Client: The target is bacterial universal stress protein A: MITIMPETEDNVLAVKATEMLTSEDYEAVFIPQLKQMIAQFGKIRVLFYLDKNFTGWELGAAWDDAVFGLQHRHDFEKVAVVGDQQWVAWATKVGSYFMDGQGATYKLSEFQDAVDWIKQ

The starting design is a 64-residue minibinder: MSELEMLKAQLNGIKAMEREFERRLKALEESGKYSEEFLNIVRLAIEIIKKIAKDLEEEIKALQ

In silico complex, binder last:
């Protein structure tokens, strides 16, 4: 499940991921929001908060994420991934291949540092 | 679960994603509905997945 976090403002989209991310989460929530913000701001920043209960992606959601991210790889100037789970390093490696901009990884306890960084 | 066991599980997951993306690319190519520009984006995604799998294999070897 994807929910939009209150830290979202201006060209920064902050989202919280819980449990399994599905194709519906991407198609109904994440992708429409990204398209709207890219159209409005040109270059955007994304913070992914991977909740302690986050378990991964459906393969369809992974497909949607990879394709959309690569189609728009020039539109992302900063991406932060926040989470304590061991596959977070994998998500950071994937993110760094997607974009011209900067990527960073934070622990759940470092959430405010990630928010400060993404808004710099 | 040990660090080695977790890395091997991650490698299995990334290999499954690689196979699924290759399968989907084949279907897109056979459909004839998609531009070469779009198909090249999908090929880039598969290339990135393969690089991550290779990096993960190297991490696993370093622990053995």
């Amino acid at each position: 499940m994807i929910t939009i976090m209150p830290e979202t403002e201006d060209n920064v989209l902050a989202v919280k991921a819980t449990e399994m991310l599905t194709s519906e989460d991407y198609e109904a929530v994440f992708i429409p929001q990204l398209k709207q913000m890219i159209a409005q701001f040109g270059k955007i920043r994304v913070l992914f908060y991977l909740d302690k209960n986050f378990t991964g992606w459906e393969l369809g959601a992974a497909w949607d994420d990879a394709v959309f991210g690569l189609q728009h790889r020039h539109d992302f100037e900063k991406v932060a991934v926040v989470g304590d789970q061991q596959w977070v390093a994998w998500a950071t490696k994937v993110g760094s291949y997607f974009m011209d901009g900067q990527g960073a990884t934070y622990k759940l306890s470092e959430f405010q540092d990630a928010v400060d960084w993404i808004k710099q | 679960m040990s660090e080695l066991e977790m890395l091997k599980a991650q490698l299995n997951g990334i290999k499954a994603m690689e196979r699924e993306f290759e399968r989907r690319l084949k279907a897109l190519e056979e459909s004839g509905k998609y531009s070469e520009e779009f198909l090249n984006i999908v090929r880039l995604a598969i290339e990135i997945i393969k690089k991550i799998a290779k990096d993960l294999e190297e991490e696993i070897k370093a622990l053995q």

How does it sit on the target?

Consultant: It has two helices, but the prediction cannot place them on the target with confidence. Every structure and binding effect here is computed, not measured in a laboratory. Each variant is compared with its parent, the best design so far.

Client: Is V42I expected to increase the binder's affinity?

Consultant: No; no change is expected, so V42 stays. In this variant, the slightly larger isoleucine on helix 2 rests against target W63 and V67, without evident benefit.

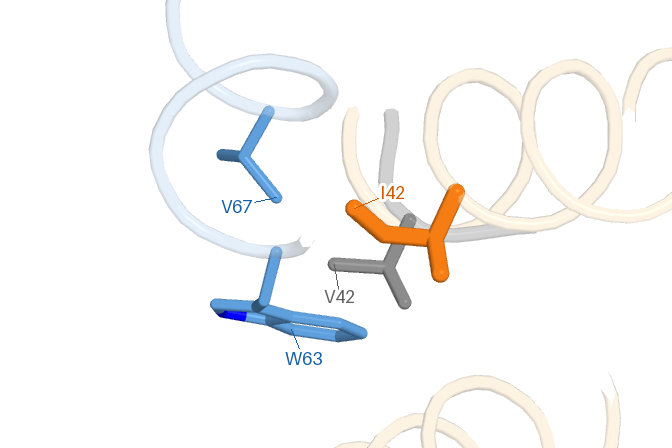
V42I is shown with the old side chain gray, the new one orange, and target W63 and V67 blue. Each close-up shows one of several predicted models, with close polar atoms joined by dashes; the text follows the consensus of the predictions, so the two can differ.

Client: Tell me whether R24K binds better or worse than the parent.

Consultant: Worse, by prediction. Lysine keeps the positive charge at this helix 1 position, which suggests charge alone cannot replace arginine. Neither design has a reliable pose.

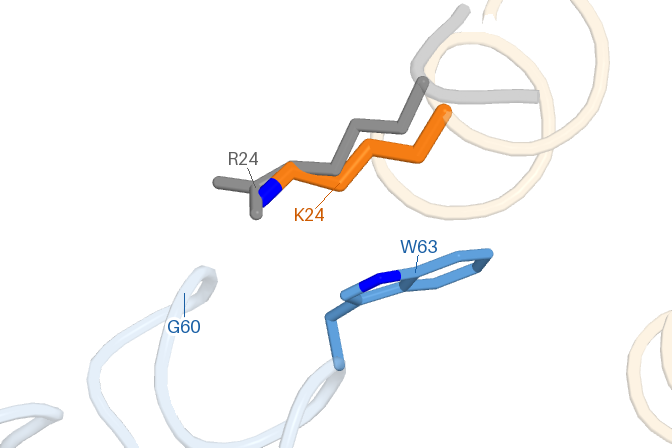
R24K is shown with target G60 and W63.

Client: Is R24E predicted to improve on the parent?

Consultant: No, a step backward. Glutamate reverses the charge, but with placement still uncertain, no particular repulsion can be blamed.

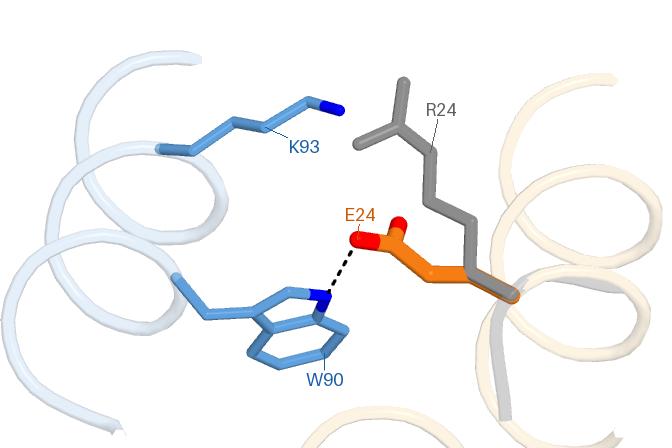
R24E appears with target W90 and K93, the parent overlaid on the variant's pose.

Client: Is R24N expected to raise affinity?

Consultant: No; a decrease is expected. Asparagine stays polar but gives up arginine's reach and charge, and the binder remains unsettled.

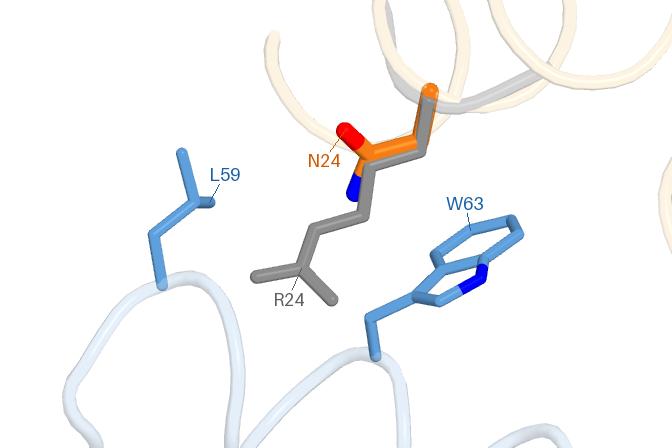
R24N appears with target L59 and W63, the parent overlaid on the variant's pose.

Client: Does R24Y/I48F bind better or worse than the parent?

Consultant: Worse, as modelled. Each helix gains an aromatic ring, no dependable pose emerges, and the two mutations' effects cannot be separated.

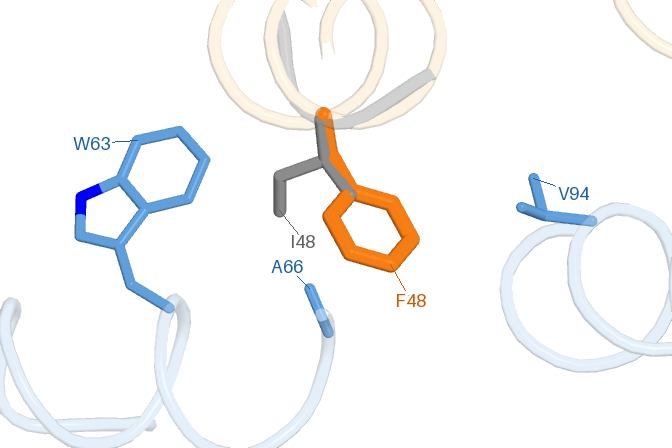
I48F appears with target W63, A66 and V94, the parent overlaid on the variant's pose.

Client: Is I14V a predicted improvement?

Consultant: No, roughly equal. Trimming one carbon from this helix 1 side chain leaves the docking unresolved, and I14 stays.

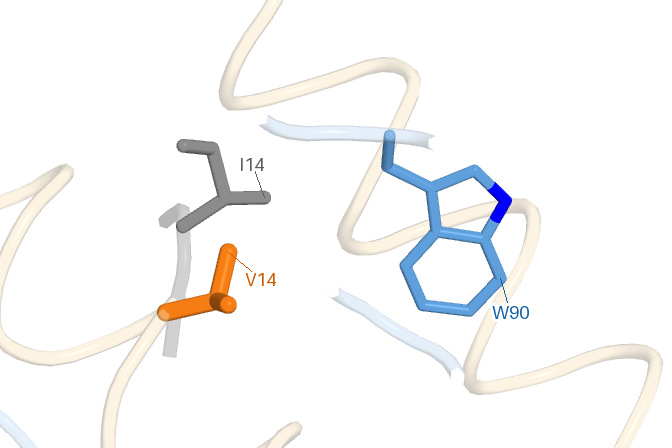
I14V is shown with target W90.

Client: Should Q10N increase affinity?

Consultant: No change is expected. The amide on helix 1 now has a shorter tether, the pose is still uncertain, and the parent stands.

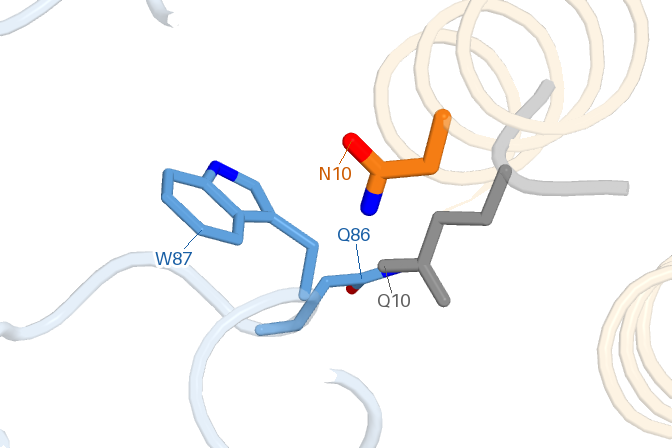
Q10N is shown with target Q86 and W87.

Client: Tell me whether R24M helps or hurts binding.

Consultant: It is predicted to hurt. Methionine is long and flexible but uncharged, so length alone seems insufficient too, though there are no trustworthy contacts to check.

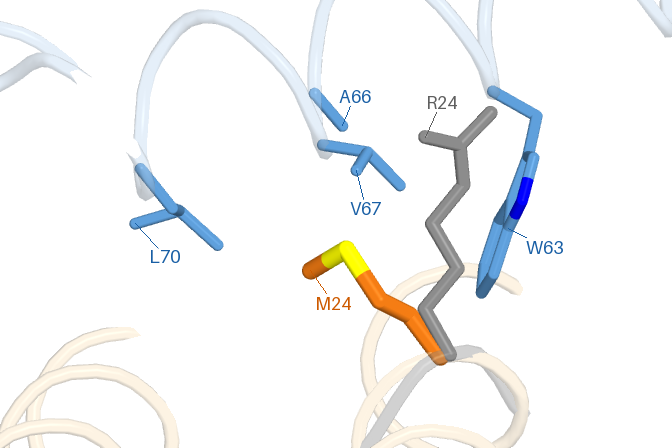
R24M appears with target W63, A66, V67 and L70, the parent overlaid on the variant's pose.

Client: Is F21W predicted to beat the parent?

Consultant: No, a step backward. The larger ring on helix 1 may be harder to accommodate, but without a clear pose that is conjecture.

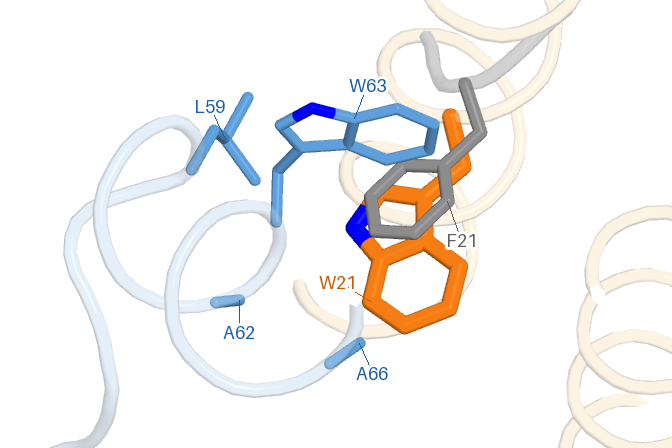
F21W is shown with target L59, A62, W63 and A66.

Client: Is R24V expected to strengthen binding?

Consultant: No; a decrease is expected. Valine is short, branched and less suited to helices, and placement stays unclear. Since every replacement fares worse, arginine's flat, charged guanidinium group may matter. R24 stays.

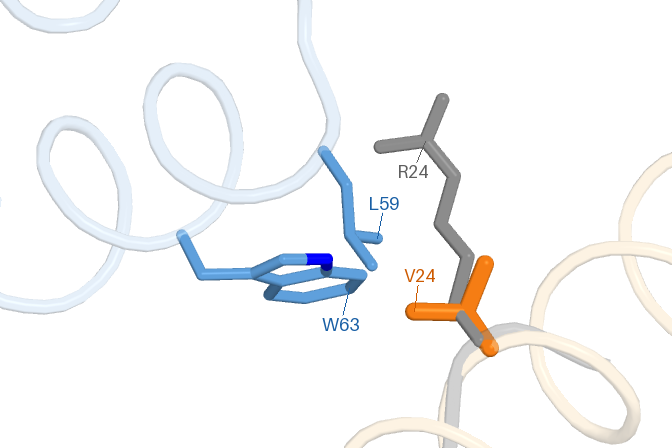
R24V appears with target L59 and W63, the parent overlaid on the variant's pose.

Client: Tell me whether the E59D variant binds the target better or worse than the parent.

Consultant: Neither; predicted binding looks about equal. Aspartate keeps the negative charge near the end of helix 2 without settling the binder, so the starting design remains the parent.

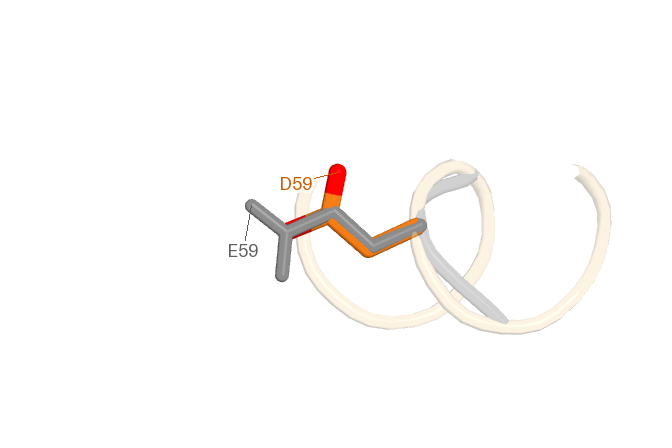
E59D appears with no target residue nearby, the parent overlaid on the variant's pose.

Client: Is I49L predicted to be an improvement?

Consultant: Yes, a large one, and it is carried forward. The binder now takes a defined pose, yet L49 on helix 2 makes no consistent target contact, so its contacts do not explain the gain. Leucine favors helices more than isoleucine does and may help the binder's own packing.

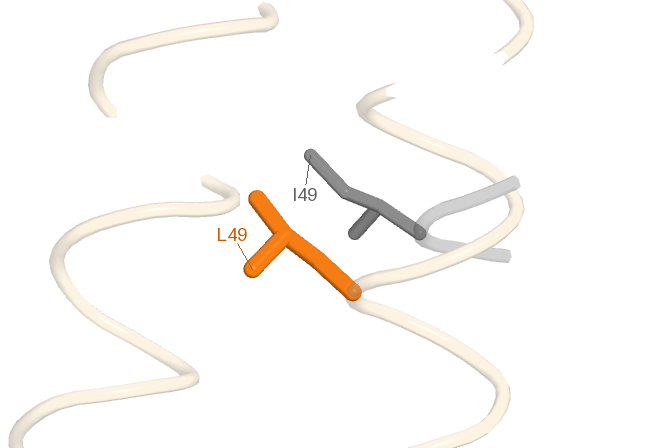
I49L is shown with no target residue close enough to draw.

Client: Is A16I expected to increase affinity?

Consultant: No; a large decrease is expected. A16 on helix 1 only grazes target L59, and with isoleucine the defined pose disappears. There may be too little room for a branched side chain, and alanine stays.

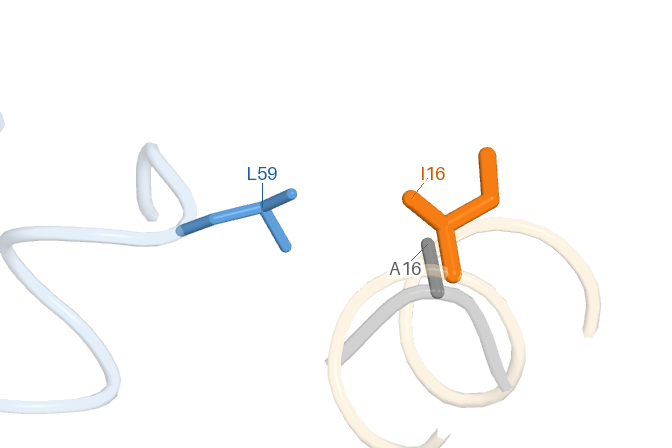
A16I appears with target L59, the variant overlaid on the parent's pose.

Client: Tell me whether E20Y binds better or worse.

Consultant: Far better, by prediction, and it joins I49L in the parent. E20 on helix 1 touches only target L59, whereas tyrosine lies across L59, G60 and W63. An aromatic ring plausibly suits this nonpolar patch better than a carboxylate. Elsewhere, binder Q10 shifts from target W87 to W90, binder I14 also meets W90, and binder L49 reaches target F98.

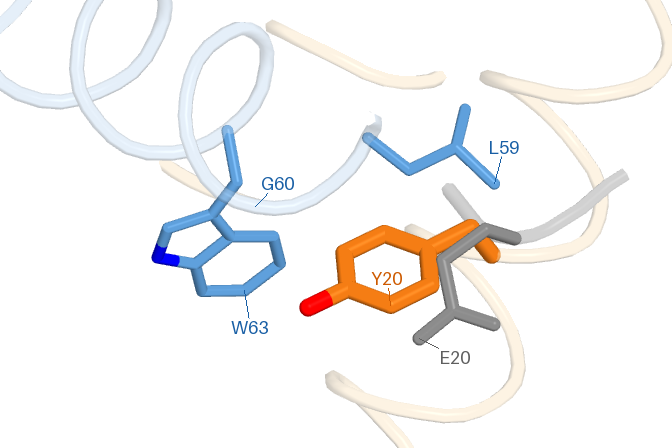
E20Y is shown with target L59, G60 and W63.

Client: Is F21Y/I48Q predicted to improve on that parent?

Consultant: No, a large step backward. Y21 keeps phenylalanine's contacts with target A62, W63 and A66, adding hydrogen bonds to the A62 and W63 backbone. On helix 2, Q48 still touches target Y97 and F98 and bonds to the Y97 backbone, but loses isoleucine's contact with L70. Binder E59 gains a salt bridge to target K93, while binder M6 leaves target Q86. Burying polar groups may cost more than the new bonds repay, though neither mutation can be blamed alone.

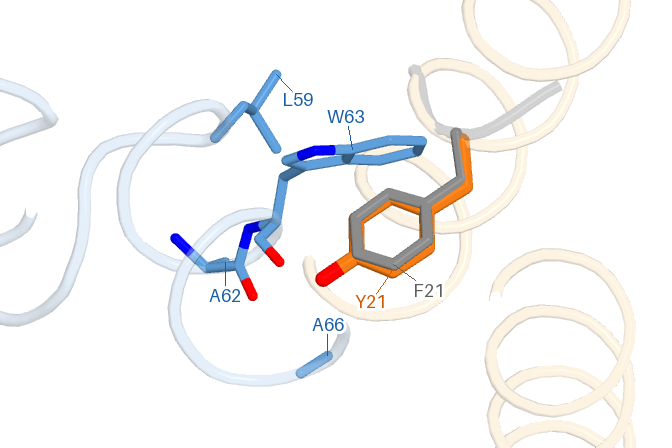
F21Y is shown with target L59, A62, W63 and A66.

Client: Is L44E expected to raise affinity?

Consultant: Yes, an increase is expected, and it is kept. Like leucine, glutamate on helix 2 leans on target L70, but it also forms a salt bridge with R73 in a target loop. It seems to suit a border between nonpolar and charged surface. Binder L56 and E59 also engage target K93, by packing and a salt bridge respectively, while binder M6 and L49 lose target Q86 and F98.

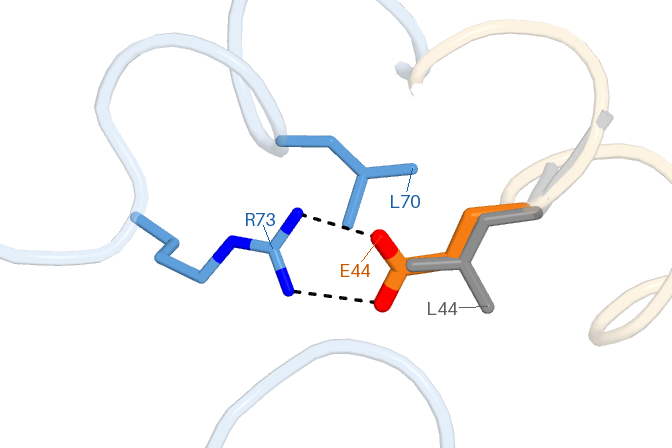
L44E is shown with target L70 and R73.

Client: Does G13Y bind better or worse than the parent?

Consultant: Neither; modelled binding is about equal, so the parent stands. Glycine on helix 1 has no lasting target contact. Tyrosine hydrogen-bonds to the backbone of target W57 and rests on L59 and W90, and binder M6 regains target Q86. The contacts do not explain why this brings no gain.

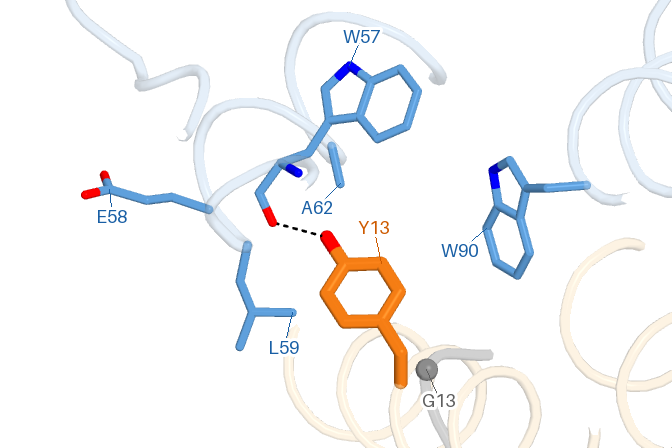
G13Y is shown with target W57, E58, L59, A62 and W90.

Client: Is R23K a predicted improvement?

Consultant: No, roughly equal, and R23 stays. Neither side chain at this helix 1 position holds on to the target, and the charge is preserved.

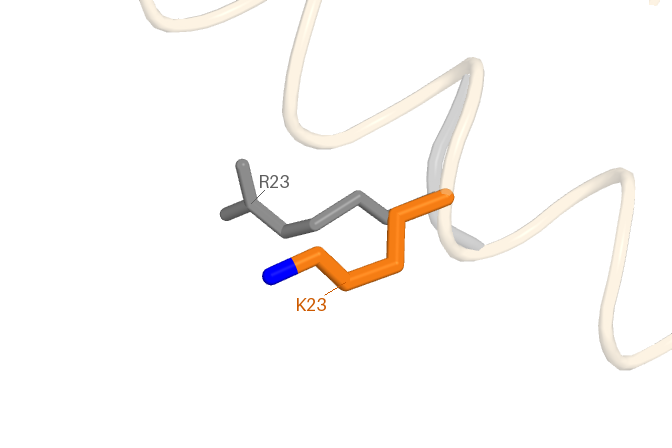
R23K is shown with no target residue close enough to draw.

Client: Is Q10I/G13Y expected to increase affinity?

Consultant: Yes, an increase is expected, and both are kept. Where Q10 touches target W90, isoleucine fits against both W87 and W90. Y13 again bonds to the target's W57 backbone and touches L59. Binder M1 gains a backbone hydrogen bond to target Q86, and binder M6 meets Q86 and W87. Binder I14, F38 and L56 lose target W90, Q71 and K93, respectively. Since G13Y alone is neutral, a nonpolar residue against the tryptophans probably makes the difference, though it may need Y13 alongside.

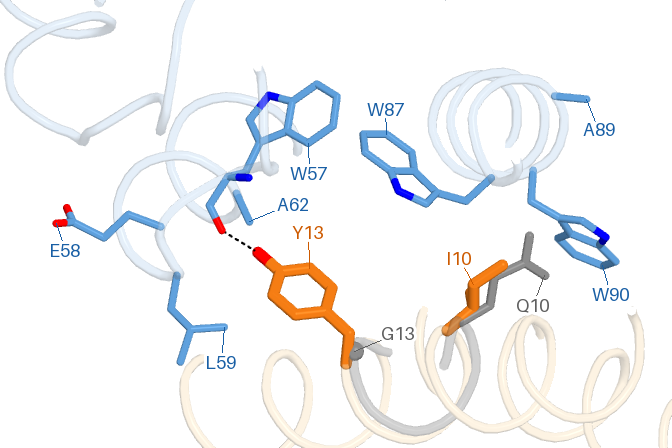
Q10I/G13Y is shown with target W57, L59, W87, W90 and their neighbors.

Client: Which design is best overall?

Consultant: The one carrying Q10I/G13Y/E20Y/L44E/I49L. It has a confidently modelled interface and is predicted to bind far better than the start: MSELEMLKAILNYIKAMERYFERRLKALEESGKYSEEFLNIVREAIEILKKIAKDLEEEIKALQ

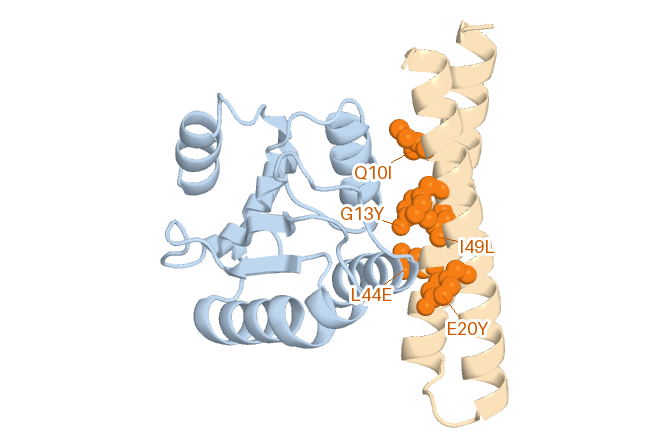
The final complex shows the target pale blue, the binder pale orange and the mutated side chains as orange spheres.

Client: What does this target want from a binder?

Consultant: The predictions favor nonpolar and aromatic side chains covering its helices. On binder helix 1, M6, L7 and I10 cover the target's W87 and W90 patch, while M17, Y20 and F21 cover its face from L59 to A66. An aromatic ring is strongly preferred to glutamate at 20. Arginine is preferred at 24, where it lies against target W63 in the final complex.

On helix 2, the predictions favor hydrophobic residues: F38, I41 and V42 against the target's face from W63 to Q71, and I48, L49 and I52 around target F98. Leucine is much preferred to isoleucine at 49, although its target contact comes and goes. Polar groups fit where they have partners, as binder E44 does with target R73 and binder D55 with target Y97.

The predictions argue against replacing R24, putting isoleucine at 16 or tryptophan at 21, and making 21 and 48 more polar together. Extra hydrogen bonds alone do not ensure better predicted binding.